Q: The target is a metalloregulator ArsR/SmtB family transcription factor from an unclassified Spirosoma, possibly just one domain of it.

Target sequence: MPNLSIDRAADVLKAVAHPSRIRIVLALTQQASINVSSLQQQLQLEQSLLSQHLTKLKDKKILISQRQGSEIYYSLADPTVVDVLQLMLILTESKRKHRV

Starting nanobody: QVQLVESGGGLVQAGGSLRLSCAASGRISSRDSWGWFRQAQGKEREFVATILNGGGSTYYTNSVKGRFTISRDDATNTVYLQMNSLKPEDTAIYYCAALVIGTSDDSGPDVVQFYWGQGTQVTVSS

In silico complex, binder last:
């Protein structure tokens, strides 16, 4: 199907276009699999808000979840999104210093 | 806390080469990313190169592709910029930066911290 990669790119960009969702994805670069209570503690987010963000990222196949015992763990389904986010952070930082 | 110290700058003739080094003190791991930036007099600081976590992908600004190579040595907490075929327009102060992810002790809500070196001068004469 033509243009599926463009539609997928748009879906990924929309799904990560939120500071909290960026932070979730970046936390998963430091820890390959994280349960909800650990993410909540690291990111200082209210549990219901964190759950909404995790659901949005999972629905767009940016995250996957797996039950391990009584806990649900999240991990990155597509680690290449991390490269995009890291590059954007690096580029944004260079432009921020221009204003000083 | 991380401190970055650049070295290897200097004066070189056009067509020559320099290798910049940036050594980190403090917490930097193989999962963190490095970058090089430069600022010519009277211009804004611009991105030069980055090497992302895991010994992974490298990215360069278009004007240096094929001439500059970024590399990292995680055992010594050092990033390098090999600069070949230097041109007068490469004259600038070169800054090392590190993107450190995952610190929960940040005073803000960010899990991301940038650290910057003080810069090293590269001057390319024609």

A: All structures and outcomes here are computed predictions, with no laboratory measurement behind them.

Q: Numbering sequentially along each chain, the first edit to the binder is D to L at position 110, in CDR3. Does this design hold the target more tightly?

A: Seemingly yes, by a large predicted margin. The aspartate only grazes target R23. The leucine packs against target R23, A27, Q42 and L43, with backbone hydrogen bonds involving R23 and Q42. Binder T103 also reaches target Q42, while binder V111 and V112 leave target R23 and L89, respectively. Despite the arginine's positive charge, this site appears to favor a side chain that covers its nonpolar surface over a short acid. This becomes the best design so far.

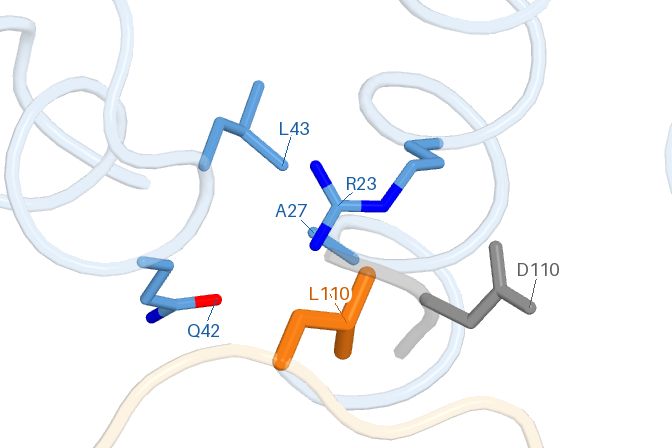
D to L at position 110 beside target R23, A27, Q42 and L43, with the old side chain gray, the new one orange and target residues blue. Throughout, dashed lines are the polar contacts of just the one model drawn; the text follows the consensus of the predictions, so the two can differ.

Q: How does V to F at position 112, with F to V at position 114, rank against the best design so far?

A: Below it in predicted binding, so neither edit is kept. In CDR3, F112 adds target R23 and L43 to the valine's contact with L26, but V114 gives up target I90 and retains only E93. Binder F47 also loses I90, and binder L110 loses its backbone hydrogen bond to R23. Crowding near L110 or poorer coverage of I90 could be responsible; the paired edits leave that open.

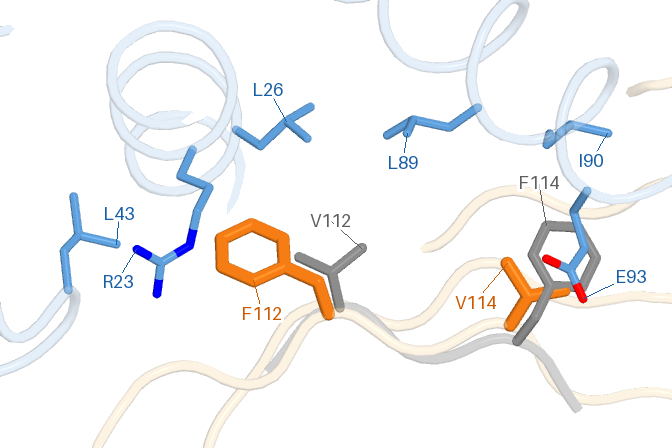
V to F at position 112 and F to V at position 114, with target R23, L26, L43, L89, I90 and E93.

Q: Is binding stronger or weaker with Y to W at position 59 and G to D at position 102?

A: Neither; it is predicted to be about equal. In CDR2, the tryptophan rests on target L87 just as the tyrosine does, suggesting that either aromatic ring serves. In CDR3, the glycine brushes target Q30, and the aspartate finds no lasting partner. Binder T103 picks up Q30, while binder L110 loses target A27 and its hydrogen bond to R23. The pair is not kept.

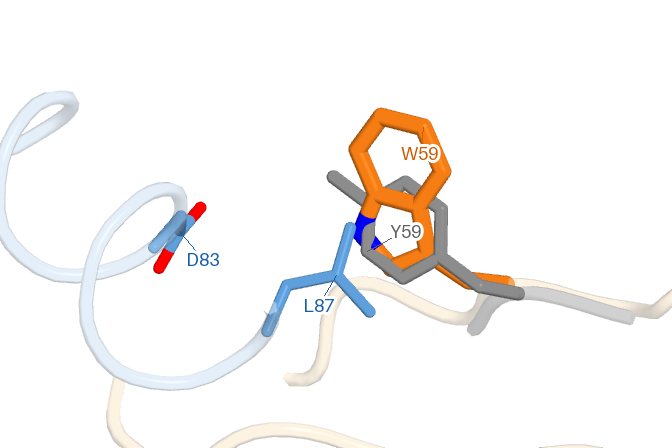
Y to W at position 59, with target D83 and L87.

Q: What does R to N at position 31, in CDR1, do to recognition of the target?

A: Predicted recognition looks essentially the same. The arginine lies against target Q30 and hydrogen-bonds to its backbone. The shorter asparagine drops the packing but still has a backbone hydrogen bond with Q30. The long, charged side chain therefore seems dispensable, though with no gain R31 stays.

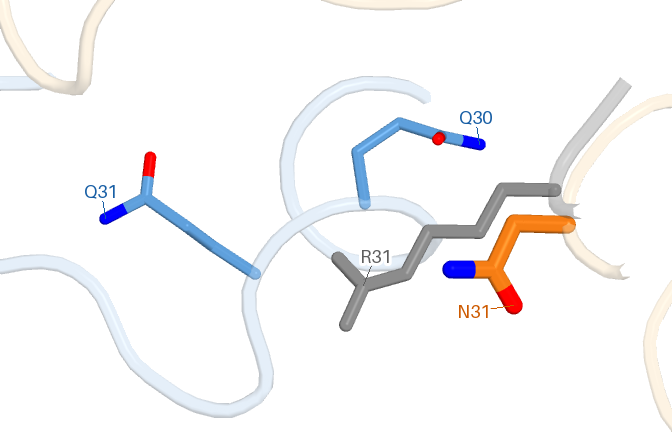
R to N at position 31, with target Q30 and Q31.

Q: Does S to Y at position 107, in CDR3, hurt binding?

A: No, predicted binding is essentially unchanged. The serine hardly reaches target Q41, whereas the tyrosine packs against it. Laying a ring on a flexible, polar side chain may bury too little nonpolar surface to matter. The edit is not kept.

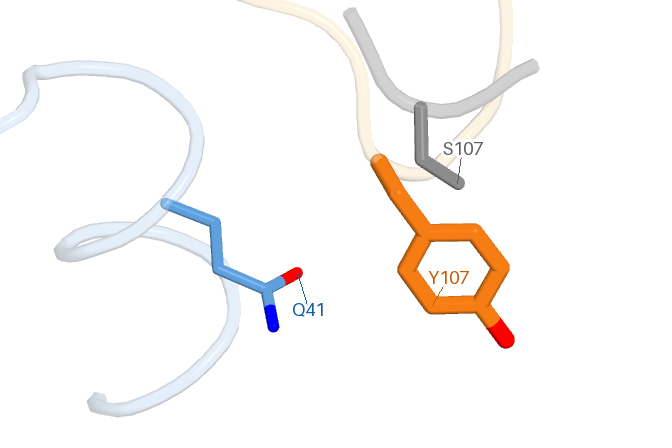
S to Y at position 107, with target Q41.

Q: Say whether N to T at position 53, in CDR2, raises binding.

A: It doesn't; predicted binding is flat. The asparagine hydrogen-bonds to target Q86, which the threonine only skims, and binder R31 gains a backbone hydrogen bond with target Q30. The bond to Q86 may be worth little, as is common where water can supply the same interaction. N53 stays for now.

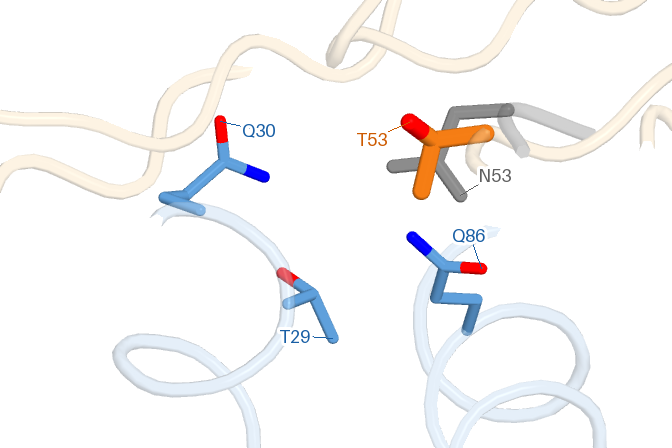
N to T at position 53, with target T29, Q30 and Q86.

Q: Does the design with G to A at position 102 grip the target more tightly?

A: Seemingly not; its predicted grip stays similar. Glycine and alanine both just brush target Q30. The loop appears to have room for a methyl group here but nothing useful for it to do, and the edit is dropped.

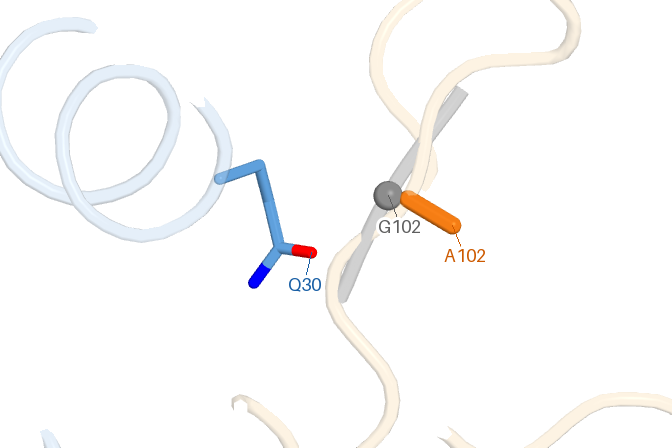
G to A at position 102, with target Q30.

Q: Where does F to L at position 114 rank against the best design so far?

A: Level with it in the prediction. The phenylalanine covers target I90 and E93, the leucine only E93. Binder F47 loses I90 too, but binder L99 gains it, which may compensate. An aromatic ring thus seems optional at 114, although this does not settle what valine does there alone. F114 remains.

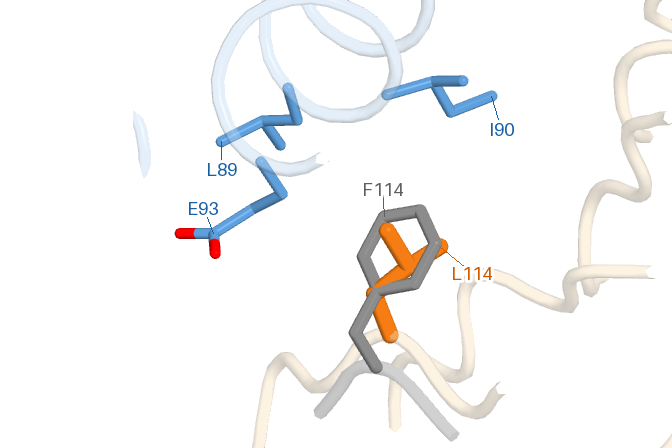
F to L at position 114, with target L89, I90 and E93.

Q: Stronger or weaker with S to G at position 107?

A: Neither; the modelled binding is about equal. The serine's faint contact with target Q41 becomes a backbone hydrogen bond. Binder P109 gains packing on target Q44, and binder N53 loses its bond to target Q86. With glycine, serine and tyrosine all alike, position 107 seems indifferent to size. The serine stays.

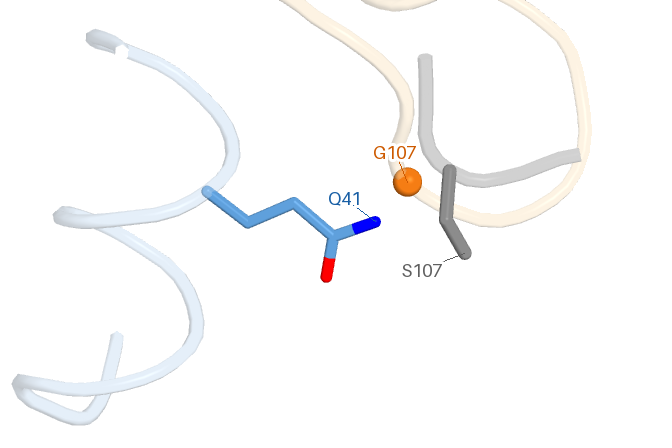
S to G at position 107, with target Q41.

Q: How does N to G at position 53 affect recognition?

A: Recognition is predicted to improve. The asparagine's hydrogen bond to target Q86 goes, leaving only a glancing contact, so the contacts do not explain the gain. Threonine loses the same bond without benefit, which points to something particular to glycine, perhaps its freedom to adopt backbone angles that suit CDR2. G53 joins L110 in the best design so far.

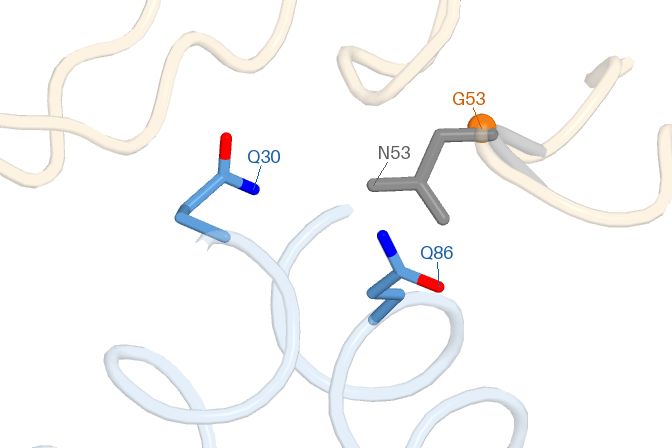
N to G at position 53, with target Q30 and Q86.

Q: Does L to S at position 110 hurt binding?

A: Yes, it is predicted to hurt. The serine keeps the backbone-to-backbone hydrogen bond with target Q42, but loses the leucine's packing on target R23, A27, Q42 and L43 and the hydrogen bond with R23. Binder V112 also slips off target L26. The Q42 bond alone seems insufficient without a side chain big enough to fill the site, so L110 stays.

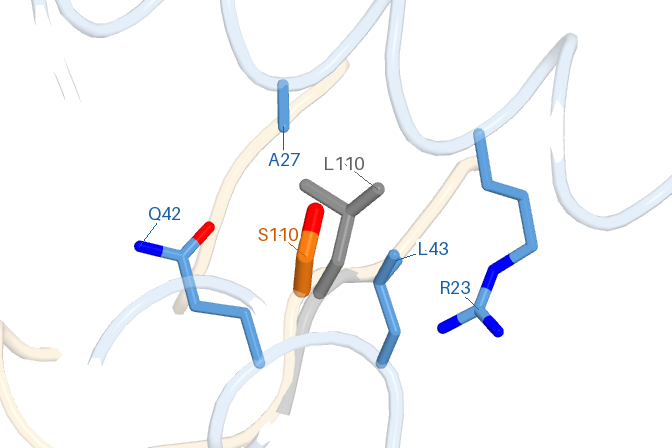
L to S at position 110, with target R23, A27, Q42 and L43.

Q: Say whether I to Q at position 101, together with G to Q at position 102, raises binding.

A: It doesn't; it lowers predicted binding. In CDR3, the isoleucine packs on target L26 and Q30. Q101 keeps L26 but trades the Q30 packing for a backbone hydrogen bond, and Q102 has no steady partner. Further off, binder S33, L110 and F114 lose their bond to target Q86, packing on R23 and packing on L89, respectively. A polar amide may suit L26 poorly, but neither edit can be blamed alone. Both are dropped.

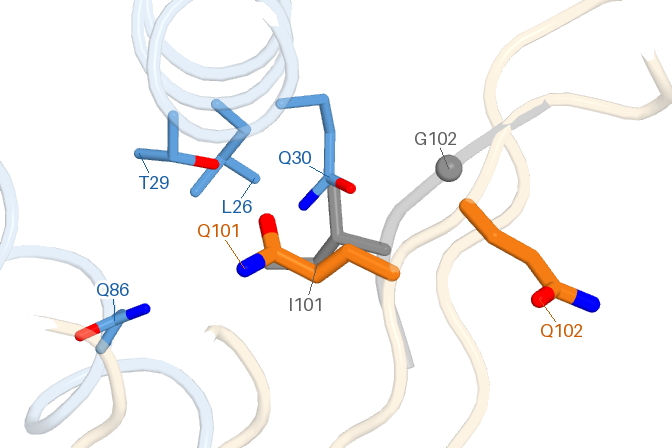
I to Q at position 101 and G to Q at position 102, with target L26, T29, Q30 and Q86.

Q: With G53 now in place, does R to N at position 31 give a tighter hold?

A: Seemingly not; the predicted hold is again similar. This time the arginine's packing and hydrogen bond at target Q30 give way to a backbone hydrogen bond with target Q86. A change of partner with so little effect suggests that position 31 is no anchor. R31 is retained.

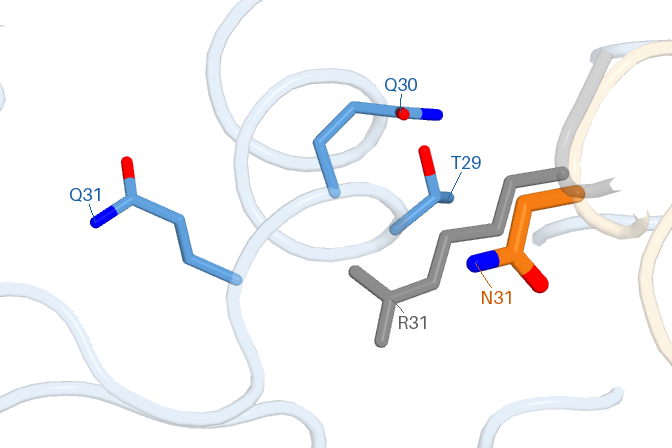
R to N at position 31, with target T29, Q30 and Q31.

Q: How does L to Q at position 110 rank against the best design so far?

A: Level with it in predicted binding. The glutamine lacks the leucine's packing on target A27 and L43, but still packs on R23 and Q42, keeps the backbone bond with Q42, and hydrogen-bonds to both the side chain and backbone of R23. Since aspartate and serine fare worse, the site seems to need an uncharged side chain with enough reach, and polar bonds can apparently replace some nonpolar contact. L110 is kept.

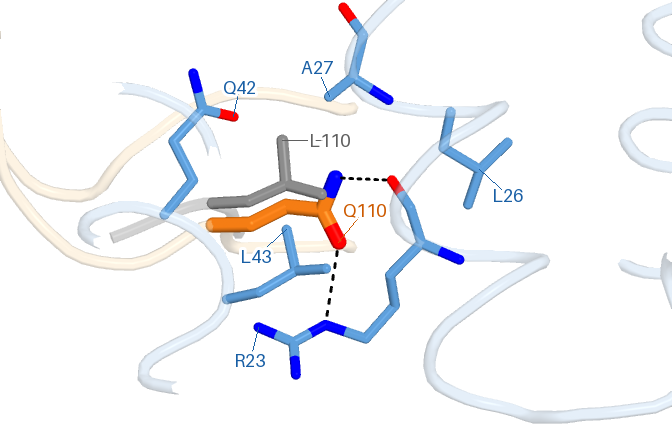
L to Q at position 110, with target R23, L26, A27, Q42 and L43.

Q: Stronger or weaker with T to L at position 103 and P to I at position 109, both in CDR3?

A: Stronger, by prediction. L103 packs on target Q42, as the threonine does. The proline only skirts target Q41, Q42 and Q44, while I109 settles against Q44. Binder L110 gains target L26, although binder R31 and F114 lose packing on target Q30 and L89, respectively. Larger nonpolar side chains may cover the glutamines better, or removing the proline may let the loop seat differently. Neither edit can be credited alone, and both enter the best design so far.

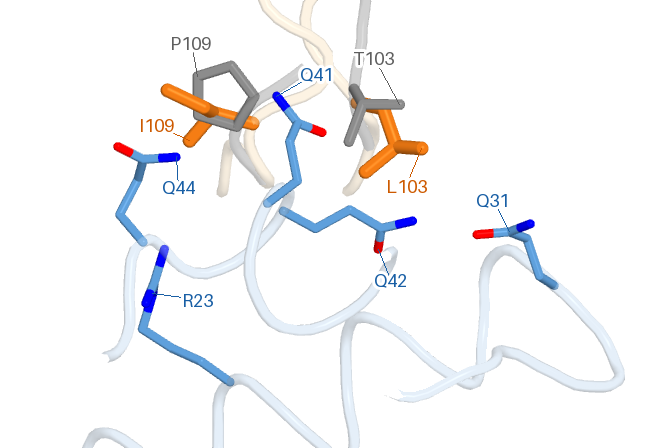
T to L at position 103 and P to I at position 109, with target R23, Q31, Q41, Q42 and Q44.

Q: What happens to recognition with R to N at position 31 and S to A at position 33, both in CDR1?

A: It looks essentially the same in the prediction. R31 now only grazes the target, and N31 makes a backbone hydrogen bond with target Q86. A33 loses the serine's bond to Q86 and just skims Q86 and I90. Binder I101 loses a backbone bond with target Q30, and binder L110 loses target L26. One bond to Q86 may substitute for another, or neither may matter much. The pair is not kept.

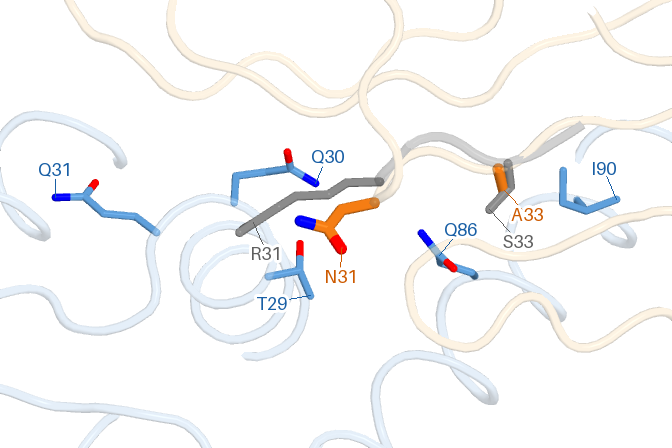
R to N at position 31 and S to A at position 33, with target T29, Q30, Q31, Q86 and I90.

Q: Does L to Y at position 52, with S to T at position 107, hurt binding?

A: Yes, predicted binding suffers. In CDR2, the tyrosine keeps the leucine's packing on target D83 and Q86 and adds L87. T107, like the serine, hardly meets target Q41. The contacts do not account for the drop. Position 107 tolerates other edits, so an awkward fit of the tyrosine is plausible but unproven. Both edits are dropped.

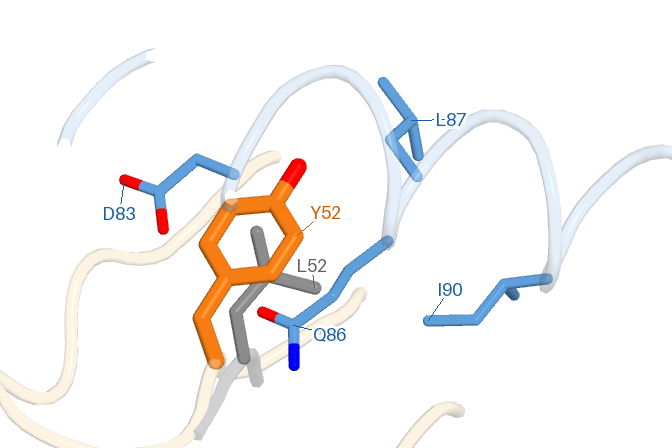
L to Y at position 52, with target D83, Q86, L87 and I90.

Q: Say whether L to M at position 99, in CDR3, raises binding.

A: It doesn't; computed binding is flat. Both side chains pack on target Q86, L89 and I90, so either nonpolar shape seems to fit this patch. Binder S33 loses its hydrogen bond to Q86 at no evident cost. L99 stays.

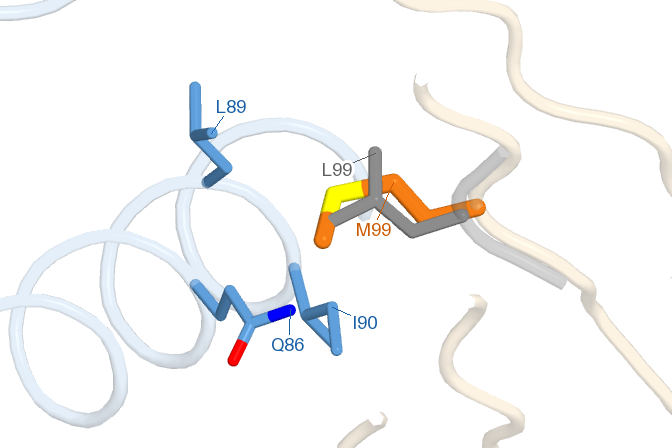
L to M at position 99, with target Q86, L89 and I90.

Q: Does the design with S to A at position 57, in CDR2, hold on more tightly?

A: Seemingly not; its predicted grip stays similar. The serine hydrogen-bonds to target D83, which the alanine merely brushes, and binder W116 gains packing on target S94. That hydrogen bond appears to contribute little overall. The edit is not kept.

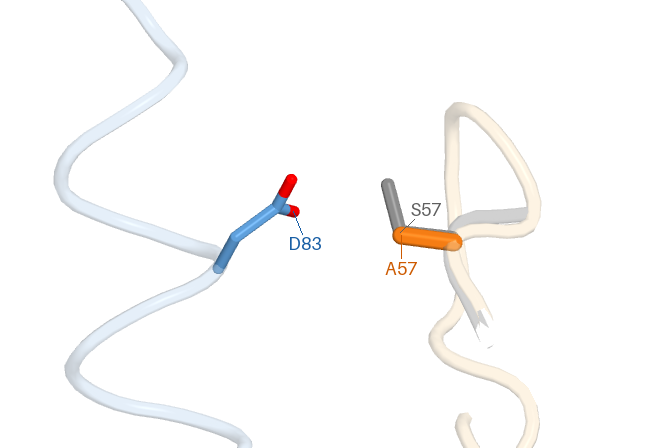
S to A at position 57, with target D83.

Q: Which design is best overall?

A: The one carrying N to G at position 53, T to L at position 103, P to I at position 109 and D to L at position 110. It is predicted to bind far better than the start, with a confidently modelled interface.

Final sequence: QVQLVESGGGLVQAGGSLRLSCAASGRISSRDSWGWFRQAQGKEREFVATILGGGGSTYYTNSVKGRFTISRDDATNTVYLQMNSLKPEDTAIYYCAALVIGLSDDSGILVVQFYWGQGTQVTVSS

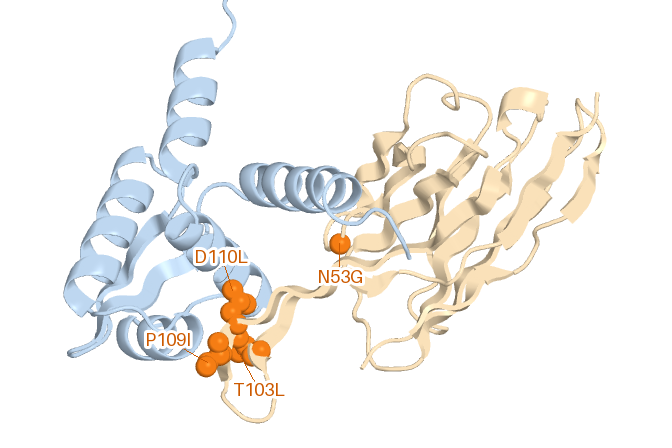
The final complex, with the target pale blue, the binder pale orange and side chains that differ from the start as orange spheres.

Q: What does this target want from a binder?

A: The predictions favor packing across two largely helical patches. At target R23, L26, A27, Q42 and L43, binder position 110 matters most clearly, needing an uncharged side chain with reach, such as leucine or glutamine. Around it, they favor I101 against target L26 and Q30, and L103 and I109, as a pair, against target Q42 and Q44.

The other patch runs from target D83 to S94, around the nonpolar L87 and I90. Binder framework residues F37 and F47 cover it along with T50 and L52, an aromatic ring at 59, leucine or methionine at 99, and phenylalanine or leucine at 114. Glycine is favored at 53, while the hydrogen bonds from binder positions 31, 33 and 57 appear expendable.

The predictions argue against aspartate or serine at 110, and against the pairs F112 with V114, Q101 with Q102, and Y52 with T107. They also caution against adding bulk just to touch more of the target, since tyrosine at 107 makes a new contact with no predicted gain.